Student: The target is a CdiI immunity protein domain-containing protein from Nocardioides.

Target sequence: MTAASEAEWPALWHLMGAYLHQDFDAFGTIDENIDLFVVDSPDLAPALPSEIDRALRALPTEAALEAFVDDLGCQVRAPDNLTYREWLTRIADRVRAATA

Starting binder: NPPSPGQRGISEEEFEEKLREPLKKLLEKKDELTEEEFEQKAKNIVDMLHFRPYGPSPGFSFLQ

Co-folded model of the target and the binder:
């Protein structure tokens, strides 16, 4: 079961709830807020790509991914040109590169 | 178990410094917002600054 909780998804919970929150644009673009997450959370950020990979394996549909992201507290929708699968993959890739 | 103090929080000085620019932007828009909209946006900014160093946590929510 993939119902969102901080204990099961600590890095995703943190990113979605504290960075991809309504009015995130007070702090910058979506990508800039992801970068802030990496800078602010060096103990959590390295785990984020693995958490995303796990979620993508567990949730086969866009509706399930959207609901999961929503459950994590995310108040930002995937960009119009991306599915949630594509968007989460891009977030994982960005964080992976930044935490190499 | 509650989170340790060293894993949570933001100093008052760091909070005030990080709040300065977002709050300035919000105040510049004040005339475009209802009182309720302004208060909600301010709350969102403050909440994000309080939780970003360590994130929302079940242990921290016990303080509500």
């Amino acid at each position: 079961m993939t119902a969102a909780s901080e204990a099961e998804w600590p890095a995703l919970w943190h990113l979605m709830g504290a960075y991809l929150h309504q009015d995130f644009d007070a702090f910058g673009t979506i990508d800039e807020n992801i970068d802030l997450f990496v800078v602010d959370s060096p103990d959590l950020a390295p785990a984020l790509p693995s958490e995303i990979d796990r979620a993508l394996r567990a949730l086969p549909t866009e509706a399930a991914l959207e609901a999961f992201v929503d459950d994590l507290g995310c108040q930002v929708r995937a960009p119009d040109n991306l599915t949630y699968r594509e968007w989460l993959t891009r977030i994982a890739d960005r964080v992976r590169a930044a935490t190499a | 178990n509650p989170p340790s103090p060293g894993q949570r929080g933001i100093s008052e000085e760091e909070f005030e410094e990080k709040l300065r620019e977002p709050l300035k932007k919000l105040l510049e828009k004040k005339d475009e917002l209802t009182e309720e909209e302004f208060e909600q946006k301010a709350k969102n900014i403050v909440d994000m600054l309080h939780f970003r160093p360590y994130g929302p946590s079940p242990g921290f929510s016990f303080l509500q």

Tutor: All structures and effects on binding here are a computer model's best guesses, not measurements.

Student: Suppose the binder gets aspartate in place of Asn44, phenylalanine for Ile45, glutamine for Arg52 and lysine for Pro58. Would that be a predicted upgrade for binding?

Tutor: No, a downgrade, with no reliable pose. Arg52 originally hydrogen-bonds to the target's His14, Ala18, Tyr19 and Asn33, a span glutamine may not cover. Asp44 would also put a negative charge beside target Asp23. The starting design remains the incumbent, our best so far.

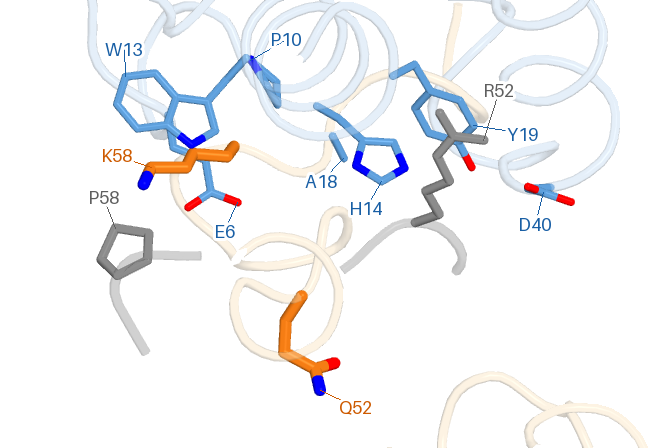
Gln52 and Lys58 overlaid on the starting pose near target Glu6, His14 and Tyr19, with old side chains gray, new ones orange and target residues blue. Dashes in these pictures mark polar contacts in a single prediction; the description keeps to bonds found in a majority of the models.

Student: Are phenylalanine in place of Pro53 and proline in place of Ser57 harmful or helpful to the modelled complex?

Tutor: Very helpful, and both carry forward. Phe53 packs against target Asp40, where proline had no lasting contact, while Pro57 gives up a backbone hydrogen bond to target Glu6. The binder shifts, settling its Phe51 onto the target's Trp13, His14 and Gly17. That new aromatic packing may explain the gain, though neither change is tested alone.

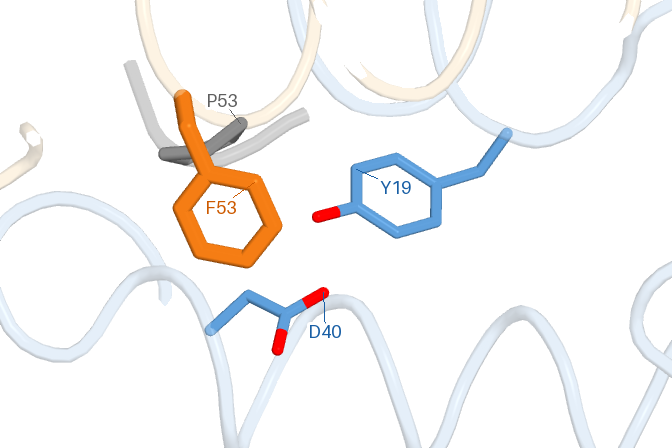
Phenylalanine in place of Pro53, with target Tyr19 and Asp40.

Student: What happens to predicted affinity with asparagine in place of Arg8, valine for Ile45, leucine for Met48 and leucine for Ser61?

Tutor: It rises, making this the incumbent. Leu48, in the second helix, keeps methionine's packing on target His21 and Phe27, trading Asp23 for Ala18, plausibly a better partner for a hydrocarbon. Val45 makes lighter contact than isoleucine, Leu61 grazes target Trp13, and Arg8's salt bridge to target Asp43 goes, so the contacts only partly explain the gain.

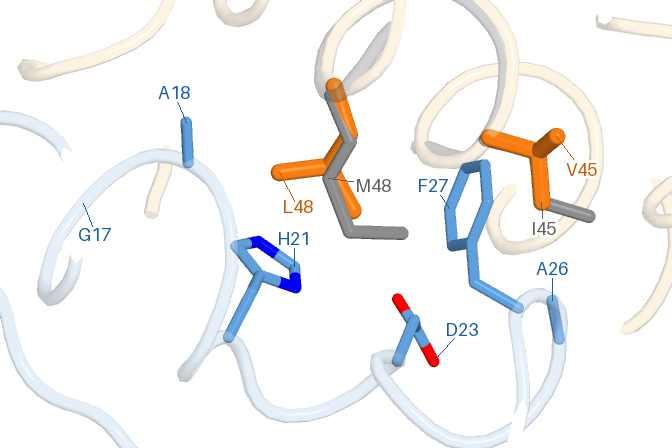
Leu48 and Val45 with target Ala18, His21, Ala26 and Phe27.

Student: Suppose we swap in histidine in place of Lys29, glutamine for Lys41, arginine for Leu48 and phenylalanine for Arg52. A predicted upgrade?

Tutor: No, a steep downgrade, without a dependable pose. The lysines formed salt bridges to target Asp25 and Asp23. Arg48 would bring charge into a largely nonpolar contact, and a phenyl ring cannot make Arg52's side-chain hydrogen bonds.

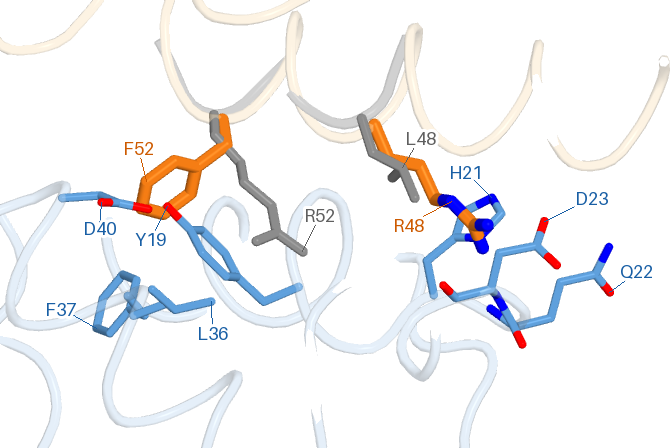
Phe52 and Arg48 overlaid on the incumbent's pose, with target Tyr19, His21 and Asp23.

Student: Is glutamate in place of Gln7, with arginine for Lys25, glutamate for Lys29 and lysine for Arg52, predicted to harm or help?

Tutor: To harm, badly. Lys52 keeps several of arginine's contacts but loses the hydrogen bond to target Asn33 and packing on Ala18, suggesting that charge alone is insufficient. Glu29 forfeits the salt bridge to target Asp25. Arg25's new hydrogen bonds to the target's backbone do not compensate.

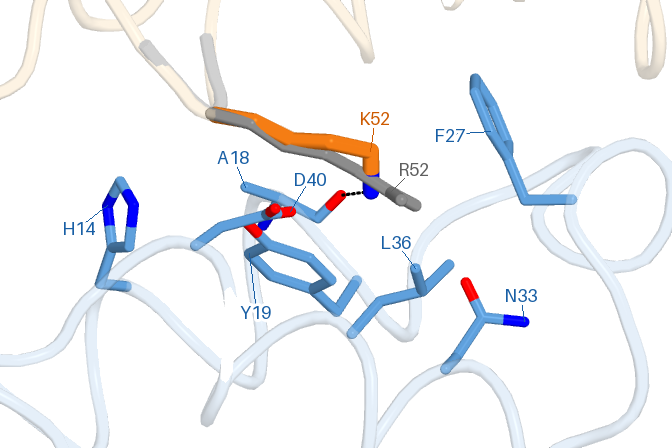
Lysine in place of Arg52, with target Ala18, Tyr19 and Asn33.

Student: What happens to computed affinity with leucine in place of Lys25, valine for Leu48, leucine for Phe51 and asparagine for Gln64?

Tutor: It falls sharply. Phe51 covered the target's Trp13, His14, Gly17 and Ala18; leucine reaches only Ala18. Val48 loses that alanine, and Asn64 loses glutamine's hydrogen bonds to target His21 and Gln75. These smaller side chains probably fall short.

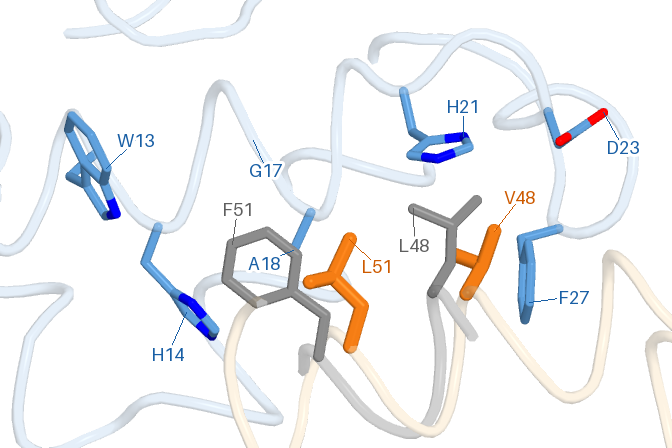
Val48 and Leu51 with target Trp13, Ala18 and His21.

Student: Suppose we try tyrosine in place of Lys41, phenylalanine for Asn44, leucine for Phe51 and alanine for Leu61. Would modelled binding improve?

Tutor: No, it gets much worse. Tyr41 packs on target Phe24 and Phe44 on His21, but the salt bridge and hydrogen bond to target Asp23 vanish. Rings seem poor partners for that carboxylate. Leu51 again reaches only target Ala18.

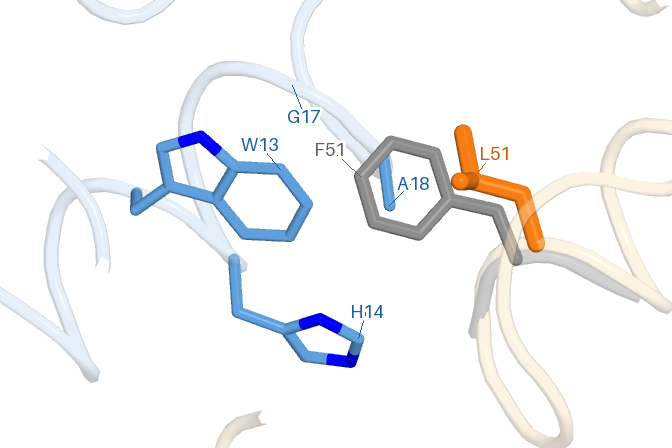
Leucine in place of Phe51, with target Trp13, His14, Gly17 and Ala18.

Student: Are glutamine in place of Leu49 and lysine in place of Phe60 harmful or helpful in the prediction?

Tutor: Very harmful. Gln49 grazes target Phe27 as leucine did, Lys60 loses a faint contact with target His21, and the binder's Asn44 stops packing there. These small differences hardly explain such a large drop.

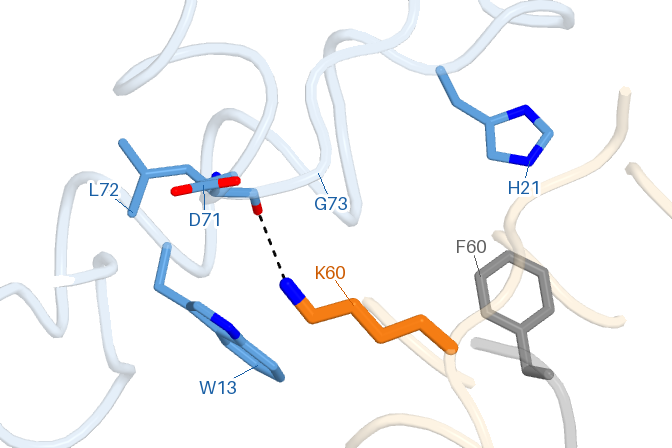
Lysine in place of Phe60, with target Trp13 and His21.

Student: What happens to expected affinity with histidine in place of Gln7, glutamine for Asn44, threonine for Val45 and tyrosine for Phe51?

Tutor: It drops a long way. Tyr51 keeps target Gly17 and Ala18 but loses Trp13 and His14, perhaps because its hydroxyl fits poorly. Gln44 loses the hydrogen bond to target Asp23, and Lys41's salt bridge there goes too.

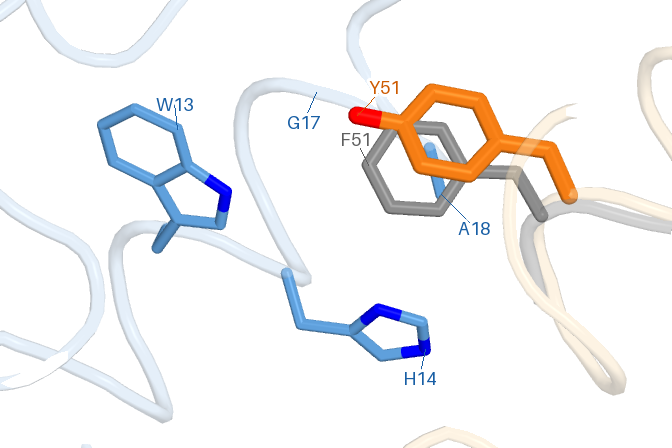
Tyrosine in place of Phe51, with target Trp13, His14, Gly17 and Ala18.

Student: Suppose we put glutamate in place of Lys18, Lys25 and Leu49, and isoleucine in place of Val45. An upgrade in predicted binding?

Tutor: No, a major downgrade, with no trustworthy pose. Lys18 lay near target Asp40, and the others lightly touched target Phe27. Added negative charge is probably repelled by this acidic surface. Isoleucine is a less likely culprit, since earlier incumbents had it.

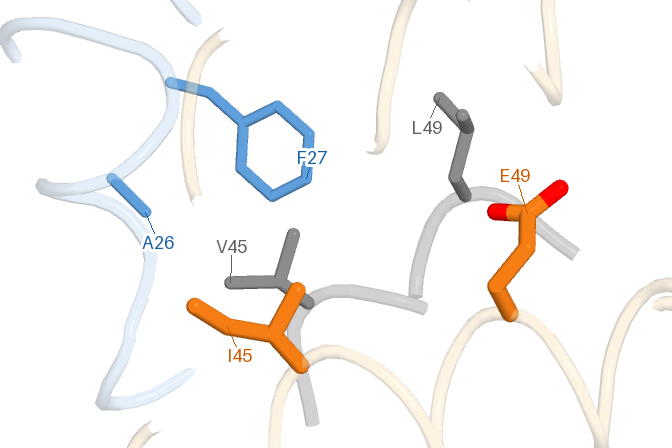
Ile45 and Glu49 overlaid on the incumbent's pose, with target Ala26 and Phe27.

Student: Is phenylalanine in place of Asn8, with tyrosine for both Leu48 and Phe51 and methionine for Phe60, harmful or helpful to the modelled complex?

Tutor: Harmful. Tyr48 gains a hydrogen bond to target Gln75 but gives up packing on Ala18 and Phe27. Tyr51 again misses target Trp13 and His14, while Phe8 and Met60 find no stable partner. The lost packing seems to outweigh the new bond.

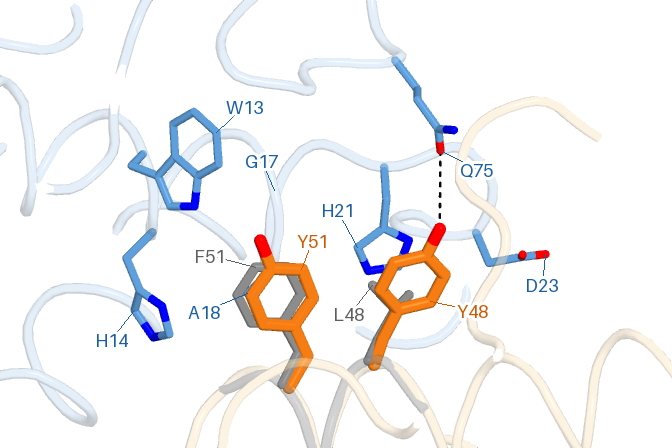
Tyr48 and Tyr51 with target Trp13, Ala18, His21 and Gln75.

Student: What happens to predicted affinity with leucine in place of Lys25, tyrosine for Leu48, leucine for Phe51 and methionine for Leu61?

Tutor: It falls steeply. The binder shifts, and Tyr48 reaches target Gln75 while keeping His21 and Phe27. But Leu51 holds only target Ala18, and the binder's Pro56 and Met61 miss target Trp13. Uncovering that tryptophan may be costly.

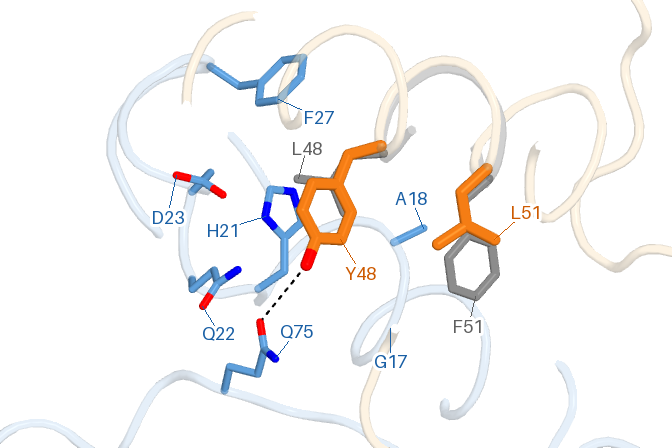
Tyr48 and Leu51 with target Ala18, His21, Phe27 and Gln75.

Student: Suppose we introduce tryptophan in place of Gln7, arginine for Val45, and tyrosine for both Arg52 and Leu61. Would computed binding benefit?

Tutor: No, it suffers greatly, and no convincing pose emerges. Tyrosine probably cannot reproduce Arg52's hydrogen bonds to target Asn33 and the Ala18 backbone. The other positions made only light contact, and their added bulk could also interfere.

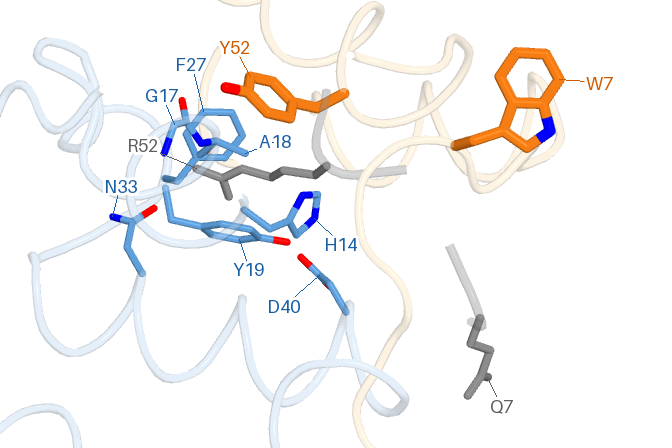
Tyr52 and Trp7 overlaid on the incumbent's pose, with target His14, Ala18 and Asn33.

Student: Are histidine in place of Phe51 and leucine in place of Phe60 predicted to be harmful or helpful?

Tutor: Strongly harmful. His51 keeps target Gly17 and Ala18 but loses Trp13 and His14, suggesting that a smaller, polar ring cannot stand in for phenylalanine. Leu60 also loses the light touch on target His21, so the blame may be shared.

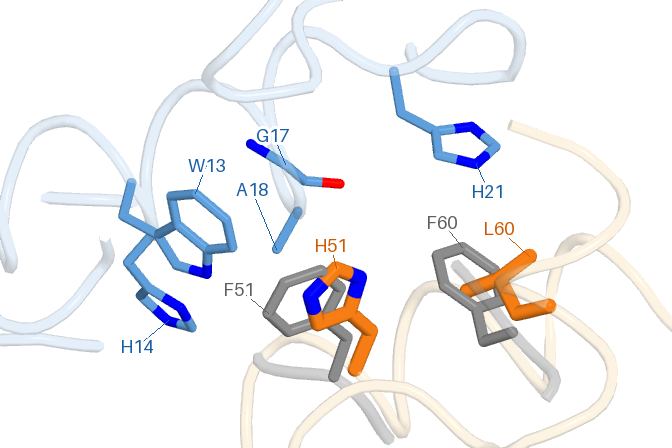
His51 and Leu60 with target Trp13, His14 and His21.

Student: What happens to modelled affinity with tyrosine in place of Gly6, leucine for Lys18, and valine for both Pro22 and Leu48?

Tutor: It falls heavily, although Tyr6 hydrogen-bonds to target Glu6 and packs on Trp13 and His14. Val22, in the first helix, loses target Ala26, and Val48 again misses Ala18. New loop contacts apparently cannot offset thinner packing from the helices.

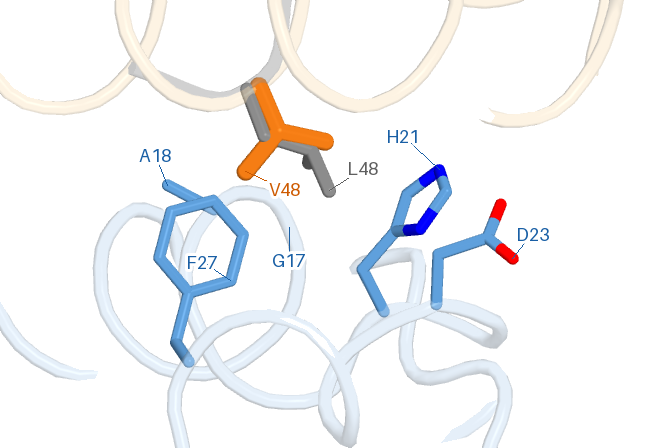
Valine in place of Leu48, with target Ala18, His21 and Phe27.

Student: Suppose we use histidine in place of Gly6, leucine for Lys25, and phenylalanine for both Val45 and Leu61. A predicted upgrade?

Tutor: No, a large downgrade. Phe45 packs on target Asp23 and Ala26, and Phe61 on Trp13, where their predecessors made only glancing contacts. Leu25 loses touch with the target, and Asn44 stops packing on target His21. The contacts give no clear explanation.

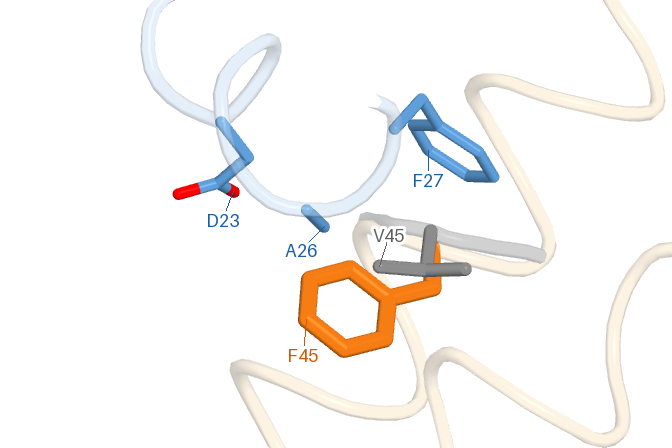
Phenylalanine in place of Val45, with target Asp23, Ala26 and Phe27.

Student: Do methionine in place of Lys18 and phenylalanine in place of Leu48 harm or help the predicted complex?

Tutor: They harm it severely, leaving the pose uncertain. A rigid ring may not fit where leucine sat among target Ala18, His21 and Phe27, although tyrosine there still allowed a pose. Removing Lys18's charge near target Asp40 could also matter.

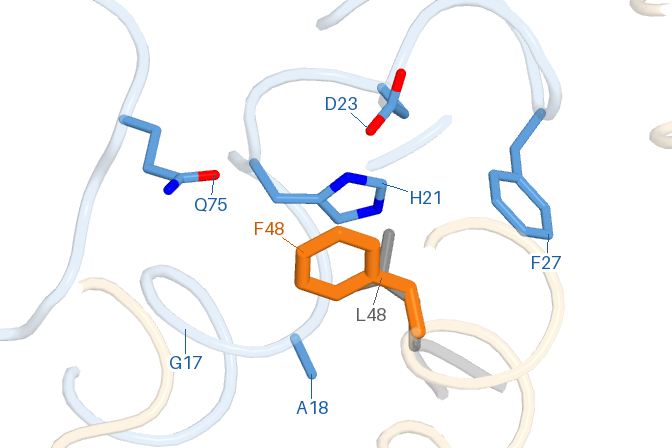
Phenylalanine in place of Leu48, overlaid on the incumbent's pose, with target Ala18, His21 and Phe27.

Student: What happens to expected affinity with arginine in place of Lys25, glutamine for Asn44, valine for Arg52 and serine for Gln64?

Tutor: It plunges, and no pose is credible. Valine lacks both Arg52's reach and its hydrogen-bonding side chain. Gln44 and Ser64 may also disturb the bonds to target Asp23, His21 and Gln75.

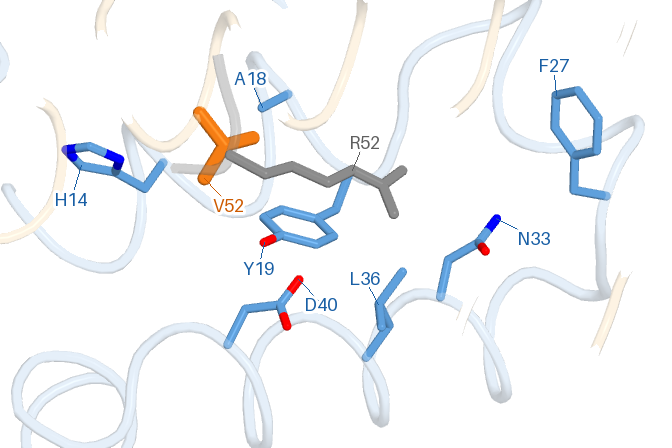
Valine in place of Arg52, overlaid on the incumbent's pose, with target Ala18, Tyr19 and Asn33.

Student: Which design comes out best?

Tutor: The incumbent carrying Asn8, Val45, Leu48, Phe53, Pro57 and Leu61. Its interface is confidently modelled, and it is predicted to bind far better than the start.

Final sequence: NPPSPGQNGISEEEFEEKLREPLKKLLEKKDELTEEEFEQKAKNVVDLLHFRFYGPPPGFLFLQ

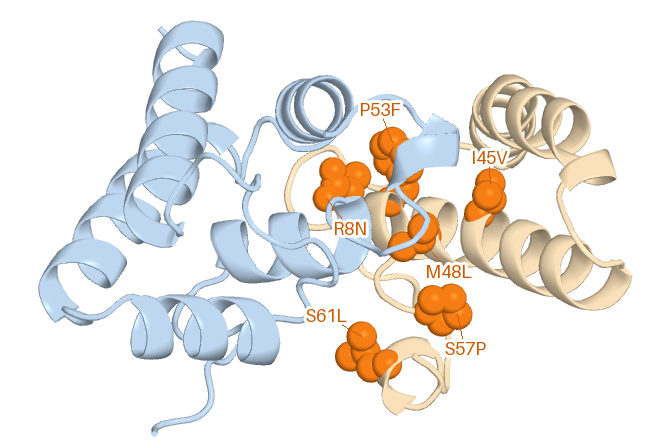
The final complex, with the target pale blue, the binder pale orange and side chains that differ from the start as orange spheres.

Student: What does this target want from a binder?

Tutor: The predictions favor close packing from the second helix, bordered by polar contacts. Leu48 supplies a medium-sized hydrophobic side chain for target Ala18, His21 and Phe27. Phe51 lays a nonpolar ring across target Trp13, His14, Gly17 and Ala18. Arg52 packs on target Tyr19 and Phe27 while hydrogen-bonding to Asn33 and the Ala18 backbone. Phe53 rests on target Asp40, with Pro22 on target Ala26 and Phe27 and Pro56 on target Trp13.

Around these, they favor positive Lys29 and Lys41 opposite target Asp25 and Asp23, and the amides of Asn44 for target Asp23 and Gln64 for target His21 and Gln75.

They argue against replacing Arg52 or Phe51, even conservatively, against valine, arginine or rings at binder position 48, and against added negative charge facing the target. Since changes always come in groups, each preference is an inference.